A glutamate set among hydrophobic side chains was the most distinctive residue of the helical site studied here. The target was a DUF3349 domain-containing protein from Brevibacillus, possibly a single domain of it, and the binder was an antibody Fv. All structures and changes in binding came from computational predictions rather than measurements.

Target: MSEKHASSLKSTYILLDKAFPNGIDERHYFSLLKVLYEHLSDRNLAEVISKVSGKAESIVLNDIYKVAANIVTCEEVPTVIEMLNFCGFSKWIEEE

Starting design: VH: EVQLVESGGGLVQPGGSLRLSCAASGYTISSYTTHWVRQAPGKGLEWIGGISADLGKTIFSPKFKGRFTISADTSKNTAYLQMNSLRAEDTAVYYCARTNSSFGLDYWGQGTLVTVSS VL: DIQMTQSPSSLSASVGDRVTITCRASSSISTYFLHWYQQKPGKAPKLLIYSDTKLQSGVPSRFSGSRSGTDFTLTISSLQPEDFATYYCQQAYTLRTFGQGTKVEIK

This is the structural model for those sequences.
């Protein structure tokens, strides 16, 4: 039985709920993965994005690998960072 | 043509308040983020904070938390900086600026001078 | 908070000189979040370079930006009389932080 994920991801769900209250649209999806990849493990990122987007965790994990390998284009990274900053990104980075 | 015009600056006593306006024309303020930047006489640029009317949110440099607030009135195409509990070190030219698609500050107003002096 | 340290604080150069101004970030910044501004006396700042290396419309090609790790460089390949100004970098990765500025004086 895997350990239940601790409340350490709670702040990440709060950040994403503020920035994407209606879910993660396709325009921002890969750019959001690229931004959060710098701050979360692949497993934690796949879990969080799977829950927020409704995509299967295995699909999200594969998309993370595409982003890490620079196979997909992430044109909205500036937009995503600006959105996250308005939603508490700087404090979220400090807290890990 | 895109323009931003600041107004509302002037002389104020320490402890006083001022509200600055940033009137935008040639674009809709809800389509861009708007930021306030100040510059004390002979000093460098200092970012105060910004507003996203689309997200309905503001952000601030930690230095200005609690004393300054930012708002917008989209029907007037205008952003505001409310400054409270003013101090001598708040003496500066205050600029508003708009972001481009990569969130550089591509359009600036002319600035409005705030002087805090007893 | 990411601090930006600019160097030099000021410099003097002749028309035609190559001028280099550096900003160093206190911690890592993702690609595309460093902007450069030019400010002439009595005027508002003007966006010069955005997203580390991209020239703003209307900016002469003698201006360029580059990065290496946490070091960001603004270069003026052949200084002109109209380039007398103060130059600021700004990071916009987490919040926004300006460097302290570099004053360029023309001999």
């Amino acid at each position: 039985m895997s350990e239940k994920h601790a409340s350490s991801l709670k702040s990440t769900y709060i950040l994403l709920d503020k920035a994407f209250p209606n879910g993660i649209d396709e325009r921002h999806y890969f750019s959001l993965l690229k931004v959060l990849y710098e701050h979360l493990s692949d497993r934690n990122l796949a879990e969080v994005i799977s829950k927020v987007s409704g995509k299967a965790e295995s699909i999200v994990l594969n998309d993370i690998y595409k982003v890490a390998a620079n196979i997909v284009t992430c044109e909205e990274v500036p937009t995503v960072i600006e959105m996250l900053n308005f939603c508490g990104f700087s404090k979220w980075i400090e807290e890990e | 043509e895109v323009q931003l015009v600041e107004s509302g600056g002037g002389l104020v006593q320490p402890g006083g308040s001022l509200r600055l306006s940033c009137a935008a024309s040639g674009y809709t303020i809800s389509s861009y983020t708007t930021h306030w930047v100040r510059q004390a006489p002979g000093k460098g640029l200092e970012w105060i904070g910004g507003i996203s009317a689309d997200l309905g949110k503001t952000i601030f440099s930690p230095k200005f938390k609690g004393r300054f607030t930012i708002s917008a009135d989209t029907s007037k195409n205008t952003a505001y900086l409310q400054m409270n509990s003013l101090r001598a070190e708040d003496t500066a030219v205050y600029y508003c600026a708009r972001t481009n698609s990569s969130f550089g500050l591509d359009y600036w107003g002319q600035g409005t001078l705030v002087t805090v002096s007893s | 908070d990411i601090q930006m340290t600019q160097s030099p604080s000021s410099l003097s150069a002749s028309v035609g000189d190559r001028v280099t101004i550096t900003c160093r970030a206190s911690s890592s910044i993702s690609t595309y979040f460093l902007h450069w501004y030019q400010q002439k006396p009595g005027k508002a700042p003007k966006l010069l370079i955005y997203s580390d290396t991209k020239l703003q419309s209307g900016v002469p090609s003698r201006f360029s930006g580059s990065r290496s790790g946490t070091d960001f460089t603004l270069t003026i390949s052949s200084l002109q009389p109209e380039d007398f100004a103060t130059y600021y970098c700004q990071q916009a990765y987490t919040l926004r932080t300006f460097g302290q500025g570099t004053k360029v004086e023309i001999k």

Residues are numbered sequentially along each chain; antibody residues carry VH or VL, and the others belong to the target. At the start, the glutamate, Glu82, formed hydrogen bonds with VH Thr33 and VH His35 and a salt bridge with VL Arg96. CDR-H2 lay over Phe86, CDR-H3 and CDR-L1 met around Pro78, and CDR-L3 ran along Asn85, Phe89 and Ser90. Each candidate was compared with the incumbent, the best design up to that point.

## VH S101N

VH Ser101, in CDR-H3, only grazed Pro78 and Thr79. Its mutation to asparagine amounted to a downgrade in predicted binding. Asparagine made the same faint contacts, while VH His35 lost its hydrogen bond to Glu82. The larger side chain may have disturbed the loop without adding useful packing.

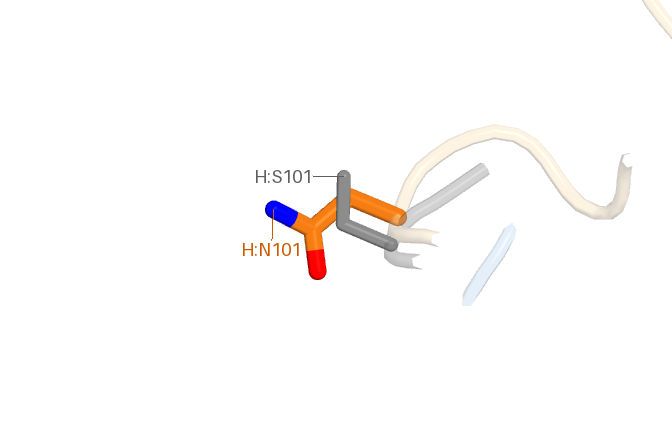
VH S101N, with no target residue near enough to draw; in the close-ups the old side chain is gray, the new one orange and target residues blue. Each close-up shows one of several predicted models, with close polar atoms joined by dashes; the description keeps to bonds found in a majority of the models.

## VH I51D

VH Ile51, in CDR-H2, lay at the fringe of Phe86. I51D rendered the antibody a weaker binder in the model. Aspartate was equally peripheral, so the contacts offered no explanation. This position usually faces into the VH domain, where a charge could have unsettled the loop.

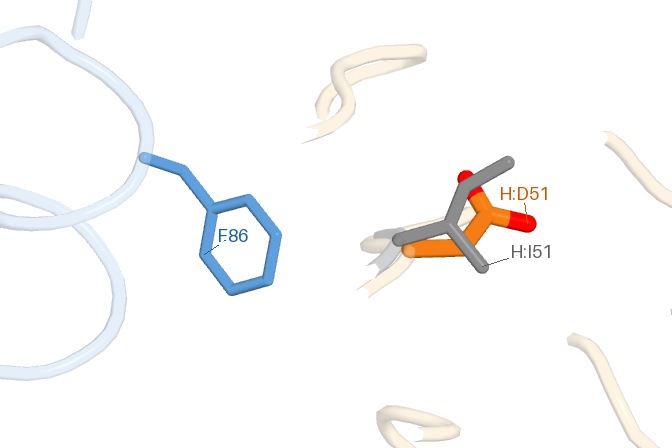
VH I51D beside Phe86.

## VH G50W

VH Gly50, at the base of CDR-H2, made only slight contact with Phe86. The G50W variant was predicted to bind far worse and was dropped. It could not be placed on the target with confidence, so its contacts were unknown. Tryptophan probably needed much more room than the glycine had left.

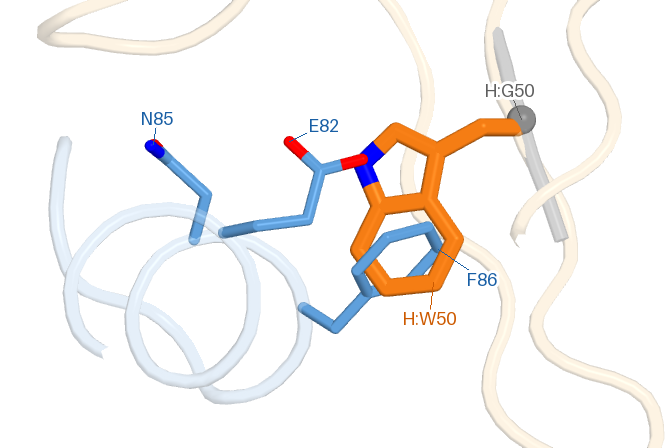
VH G50W laid onto the earlier design's pose, with Glu82, Asn85 and Phe86.

## VL F33N

VL Phe33, in CDR-L1, packed against Val77, Pro78 and Ile81. With F33N, the modelled interaction was undermined. Asparagine merely brushed Pro78 and Ile81, and VH Phe103 lost its packing on Thr79 and Glu82. VL Tyr32 picked up Val77 and Pro78, and VH Ser101 settled on Thr79, but this apparently could not make up for losing an aromatic ring from a hydrophobic patch.

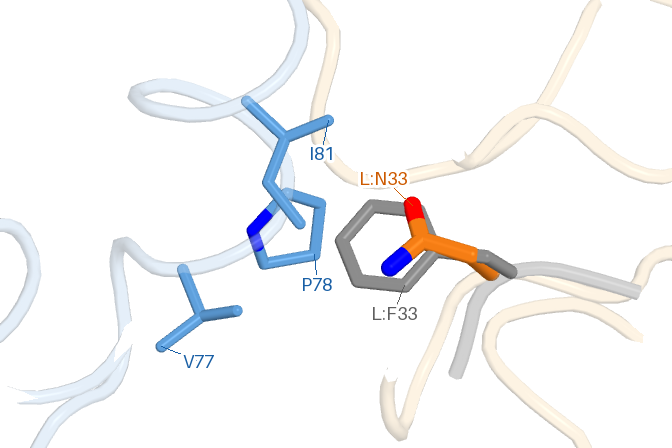
VL F33N with Val77, Pro78 and Ile81.

## VH F103M

VH Phe103, in CDR-H3, rested on Pro78, Thr79 and Glu82. On mutation to methionine, predicted binding held steady, and the incumbent stayed. Methionine kept Pro78 and Glu82 but gave up Thr79, suggesting that a nonpolar chain could serve here without a ring.

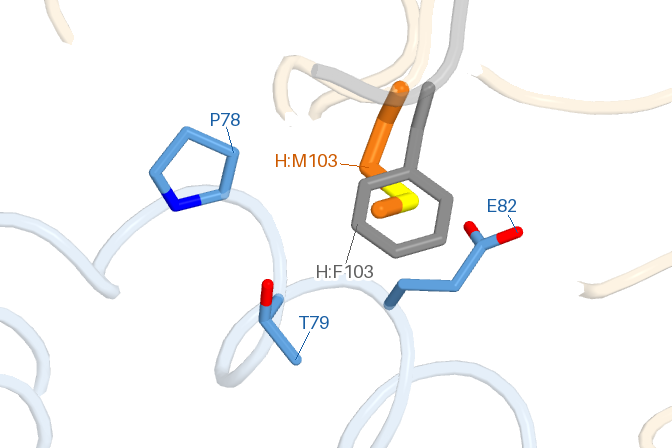
VH F103M with Pro78, Thr79 and Glu82.

## VL T94V

VL Thr94, in CDR-L3, lay against Phe89 and Ser90. T94V proved an upgrade to computed binding and became the incumbent. Valine kept the same partners, VH Ile59 gained packing on Asn85, and VL Asp1 no longer sat near the like-charged Glu94. Valine has the shape of threonine with a methyl in place of the hydroxyl, which plausibly suited the ring of Phe89 better.

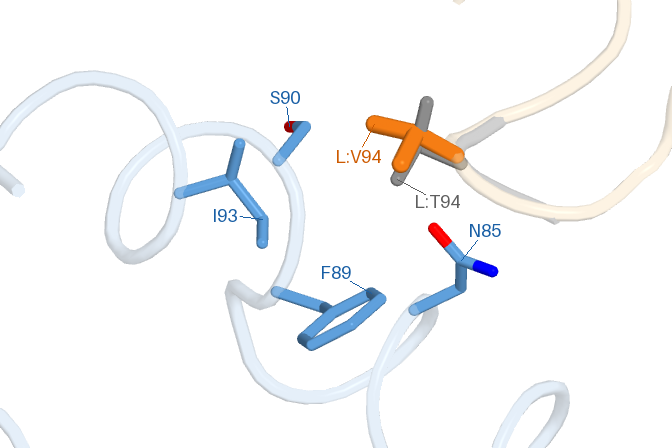
VL T94V with Asn85, Phe89, Ser90 and Ile93.

## VH F103L

This candidate placed leucine at VH 103, where phenylalanine still covered Pro78, Thr79 and Glu82. F103L made the antibody a stronger predicted binder and was carried forward with VL T94V. Leucine packed on Pro78 and Glu82, VH Leu55 reached Phe86, and VL Ser30 formed a hydrogen bond to Glu38. The gain came even though Glu82 lost its hydrogen bond from VH His35 and its salt bridge with VL Arg96. Being smaller than phenylalanine and less flexible than methionine, leucine may have let the antibody seat more favorably.

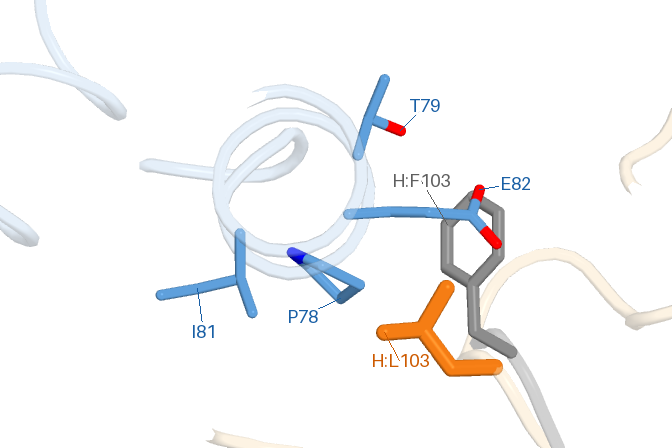
VH F103L with Pro78, Thr79, Ile81 and Glu82.

## VH L103Q

The new VH Leu103, resting on Pro78 and Glu82, was next changed to glutamine. The L103Q variant was expected to bind less well and was set aside. Glutamine touched the same residues, which pointed to chemistry as the cause. Proline and the aliphatic stem of glutamate probably offered an amide little return for shedding its water.

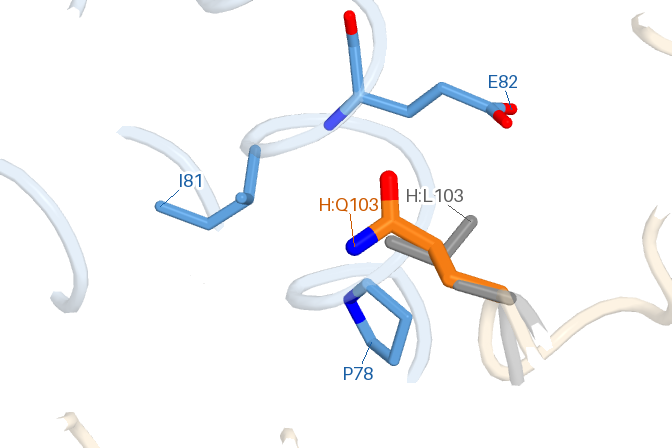
VH L103Q with Pro78, Ile81 and Glu82.

## VL R96G

VL Arg96, in CDR-L3, now only skimmed Glu82. Owing to R96G, the predicted interaction was weakened. Glycine made no lasting contact with the target. VL Val94 gained packing on Ile93, and VL Asp1 formed a backbone hydrogen bond to Glu94, though this brought their negative charges together again. Glycine may have loosened a loop that bound partly through its backbone.

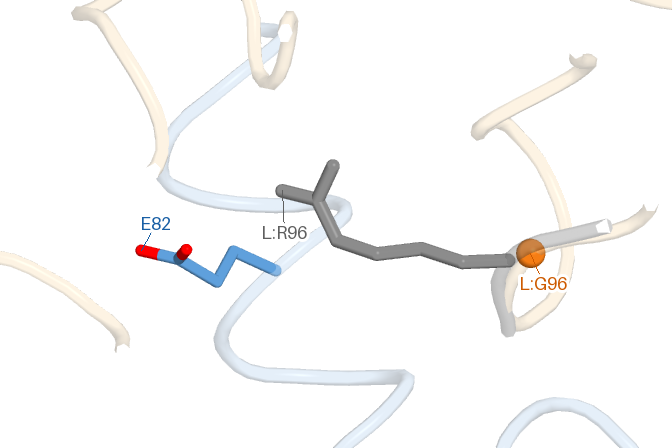
VL R96G with Glu82.

## VL A92S

VL Ala92, in CDR-L3, lightly touched Ile81 and Asn85. With A92S, computed binding stayed level with the incumbent, which was retained. Serine remained just as marginal. The salt bridge from VL Arg96 to Glu82 returned, but so did the approach of VL Asp1 to Glu94, and these effects may have cancelled.

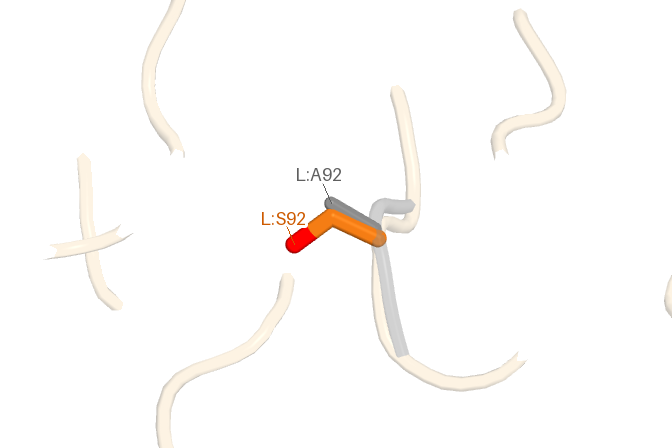
VL A92S, with no target residue close enough to be drawn.

## VL R96S

VL Arg96, still at the edge of Glu82, was mutated to serine. R96S was best regarded as neutral for predicted binding, and the incumbent stood. Serine had no stable target contact, and VH Thr33 lost its packing on Glu82. Since serine was tolerated where glycine was not, the position seemed to depend more on backbone restraint than on positive charge.

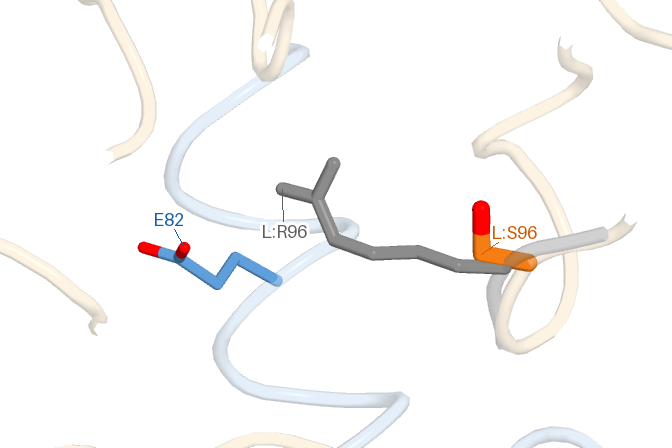
VL R96S with Glu82.

## VL L95F

VL Leu95, in CDR-L3, packed on Ser90 and made a backbone hydrogen bond to Asn85. L95F left the antibody far less able to bind in the model. Phenylalanine kept Ser90, but the bond to Asn85 was gone, as were the hydrogen bond from VL Ser30 to Glu38 and the packing of VL Tyr93 on Phe89. The ring probably pushed the loop out of position, a cost that the restored salt bridge from VL Arg96 to Glu82 did not offset.

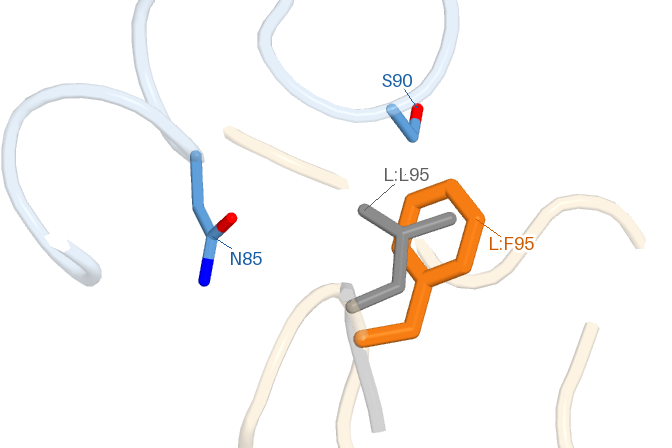
VL L95F with Asn85 and Ser90.

## VH I59L

VH Ile59, on the flank of CDR-H2, packed against Phe86. The I59L variant brought neither gain nor loss in predicted binding and was not adopted. Leucine touched Asn85 as well as Phe86, but the two aliphatic isomers appeared to cover the ring about equally well.

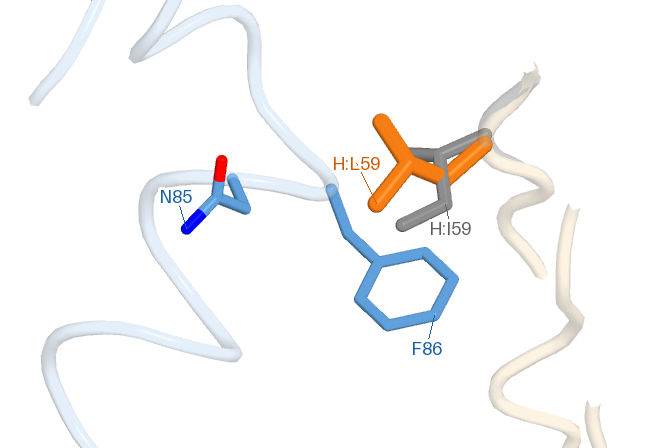
VH I59L with Asn85 and Phe86.

## VL Y32Q

VL Tyr32, in CDR-L1, had no persistent contact with the target. Through Y32Q, the modelled interaction was reinforced, and this candidate became the incumbent. Glutamine made no steady contact either, so the interface did not explain the gain. An indirect effect on the loop carrying VL Ser30 and VL Phe33 was one possibility.

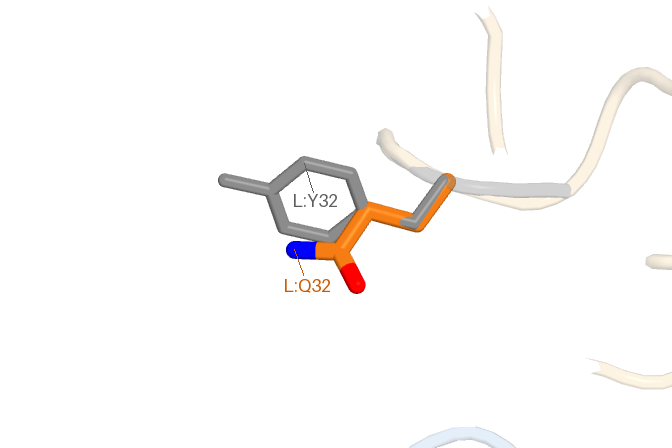
VL Y32Q, with no target residue near enough to appear.

## VH I59H

VH Ile59, still against Phe86, was exchanged for histidine. With I59H, predicted binding deteriorated relative to the incumbent. Histidine reached Asn85 and Phe86, just as leucine had. Its more polar ring was probably a poorer partner for Phe86 than either aliphatic side chain.

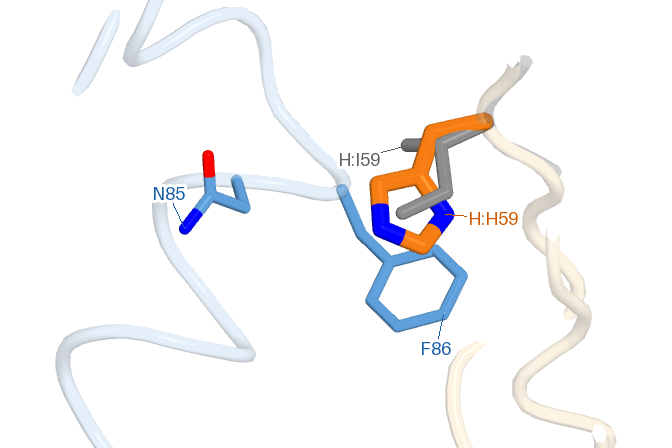
VH I59H with Asn85 and Phe86.

## VL Y93I

VL Tyr93, in CDR-L3, hydrogen-bonded to His39, packed on Ile81 and Phe89, and bound Asn85 through a backbone hydrogen bond. Y93I represented a severe downgrade in computed binding. Isoleucine retained Ile81 and Asn85 but lost His39 and Phe89. VL Val94 also left Phe89 and VH Leu55 left Phe86, although VH His35 regained its bond to Glu82. A short aliphatic side chain apparently could not replace the reach of the ring and its hydroxyl.

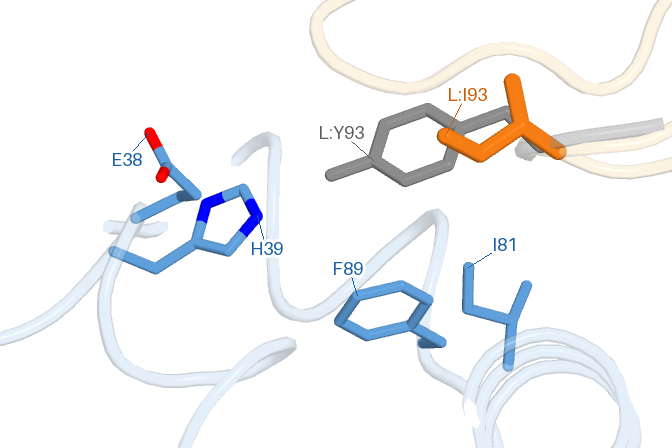
VL Y93I with Glu38, His39, Ile81 and Phe89.

## The final design and its site

The best design combined VH F103L with VL Y32Q + T94V. It was predicted to bind far better than the starting antibody, and its interface was modelled with confidence.

Final design: VH: EVQLVESGGGLVQPGGSLRLSCAASGYTISSYTTHWVRQAPGKGLEWIGGISADLGKTIFSPKFKGRFTISADTSKNTAYLQMNSLRAEDTAVYYCARTNSSLGLDYWGQGTLVTVSS VL: DIQMTQSPSSLSASVGDRVTITCRASSSISTQFLHWYQQKPGKAPKLLIYSDTKLQSGVPSRFSGSRSGTDFTLTISSLQPEDFATYYCQQAYVLRTFGQGTKVEIK

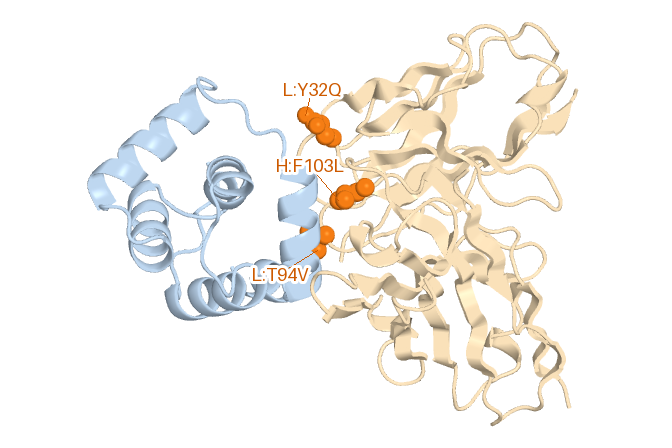
The whole final complex, with the target pale blue, the antibody pale orange and the side chains that differ from the start as orange spheres.

The predictions favored an interface built on well-fitted hydrophobic side chains and anchored by CDR-L3. There, the preferred residues were tyrosine at VL 93 to span His39, Ile81 and Phe89, valine at VL 94 against Phe89, and leucine at VL 95, with backbone hydrogen bonds to Asn85 preserved. The surface around Pro78 suited phenylalanine at VL 33 and leucine at VH 103, while Phe86 suited isoleucine or leucine at VH 59. Glutamine was preferred to tyrosine at VL 32, for reasons that remained unclear.

Glu82 kept its hydrogen bond from VH Thr33, and Glu38 gained one from VL Ser30, but a salt bridge to Glu82 appeared dispensable. The predictions argued against polar replacements at VL 33, VH 59 and VH 103, aspartate at VH 51, asparagine at VH 101 and glycine at VL 96. The heaviest predicted penalties came from placing a bulky ring at VH 50 or VL 95 and from removing the tyrosine at VL 93.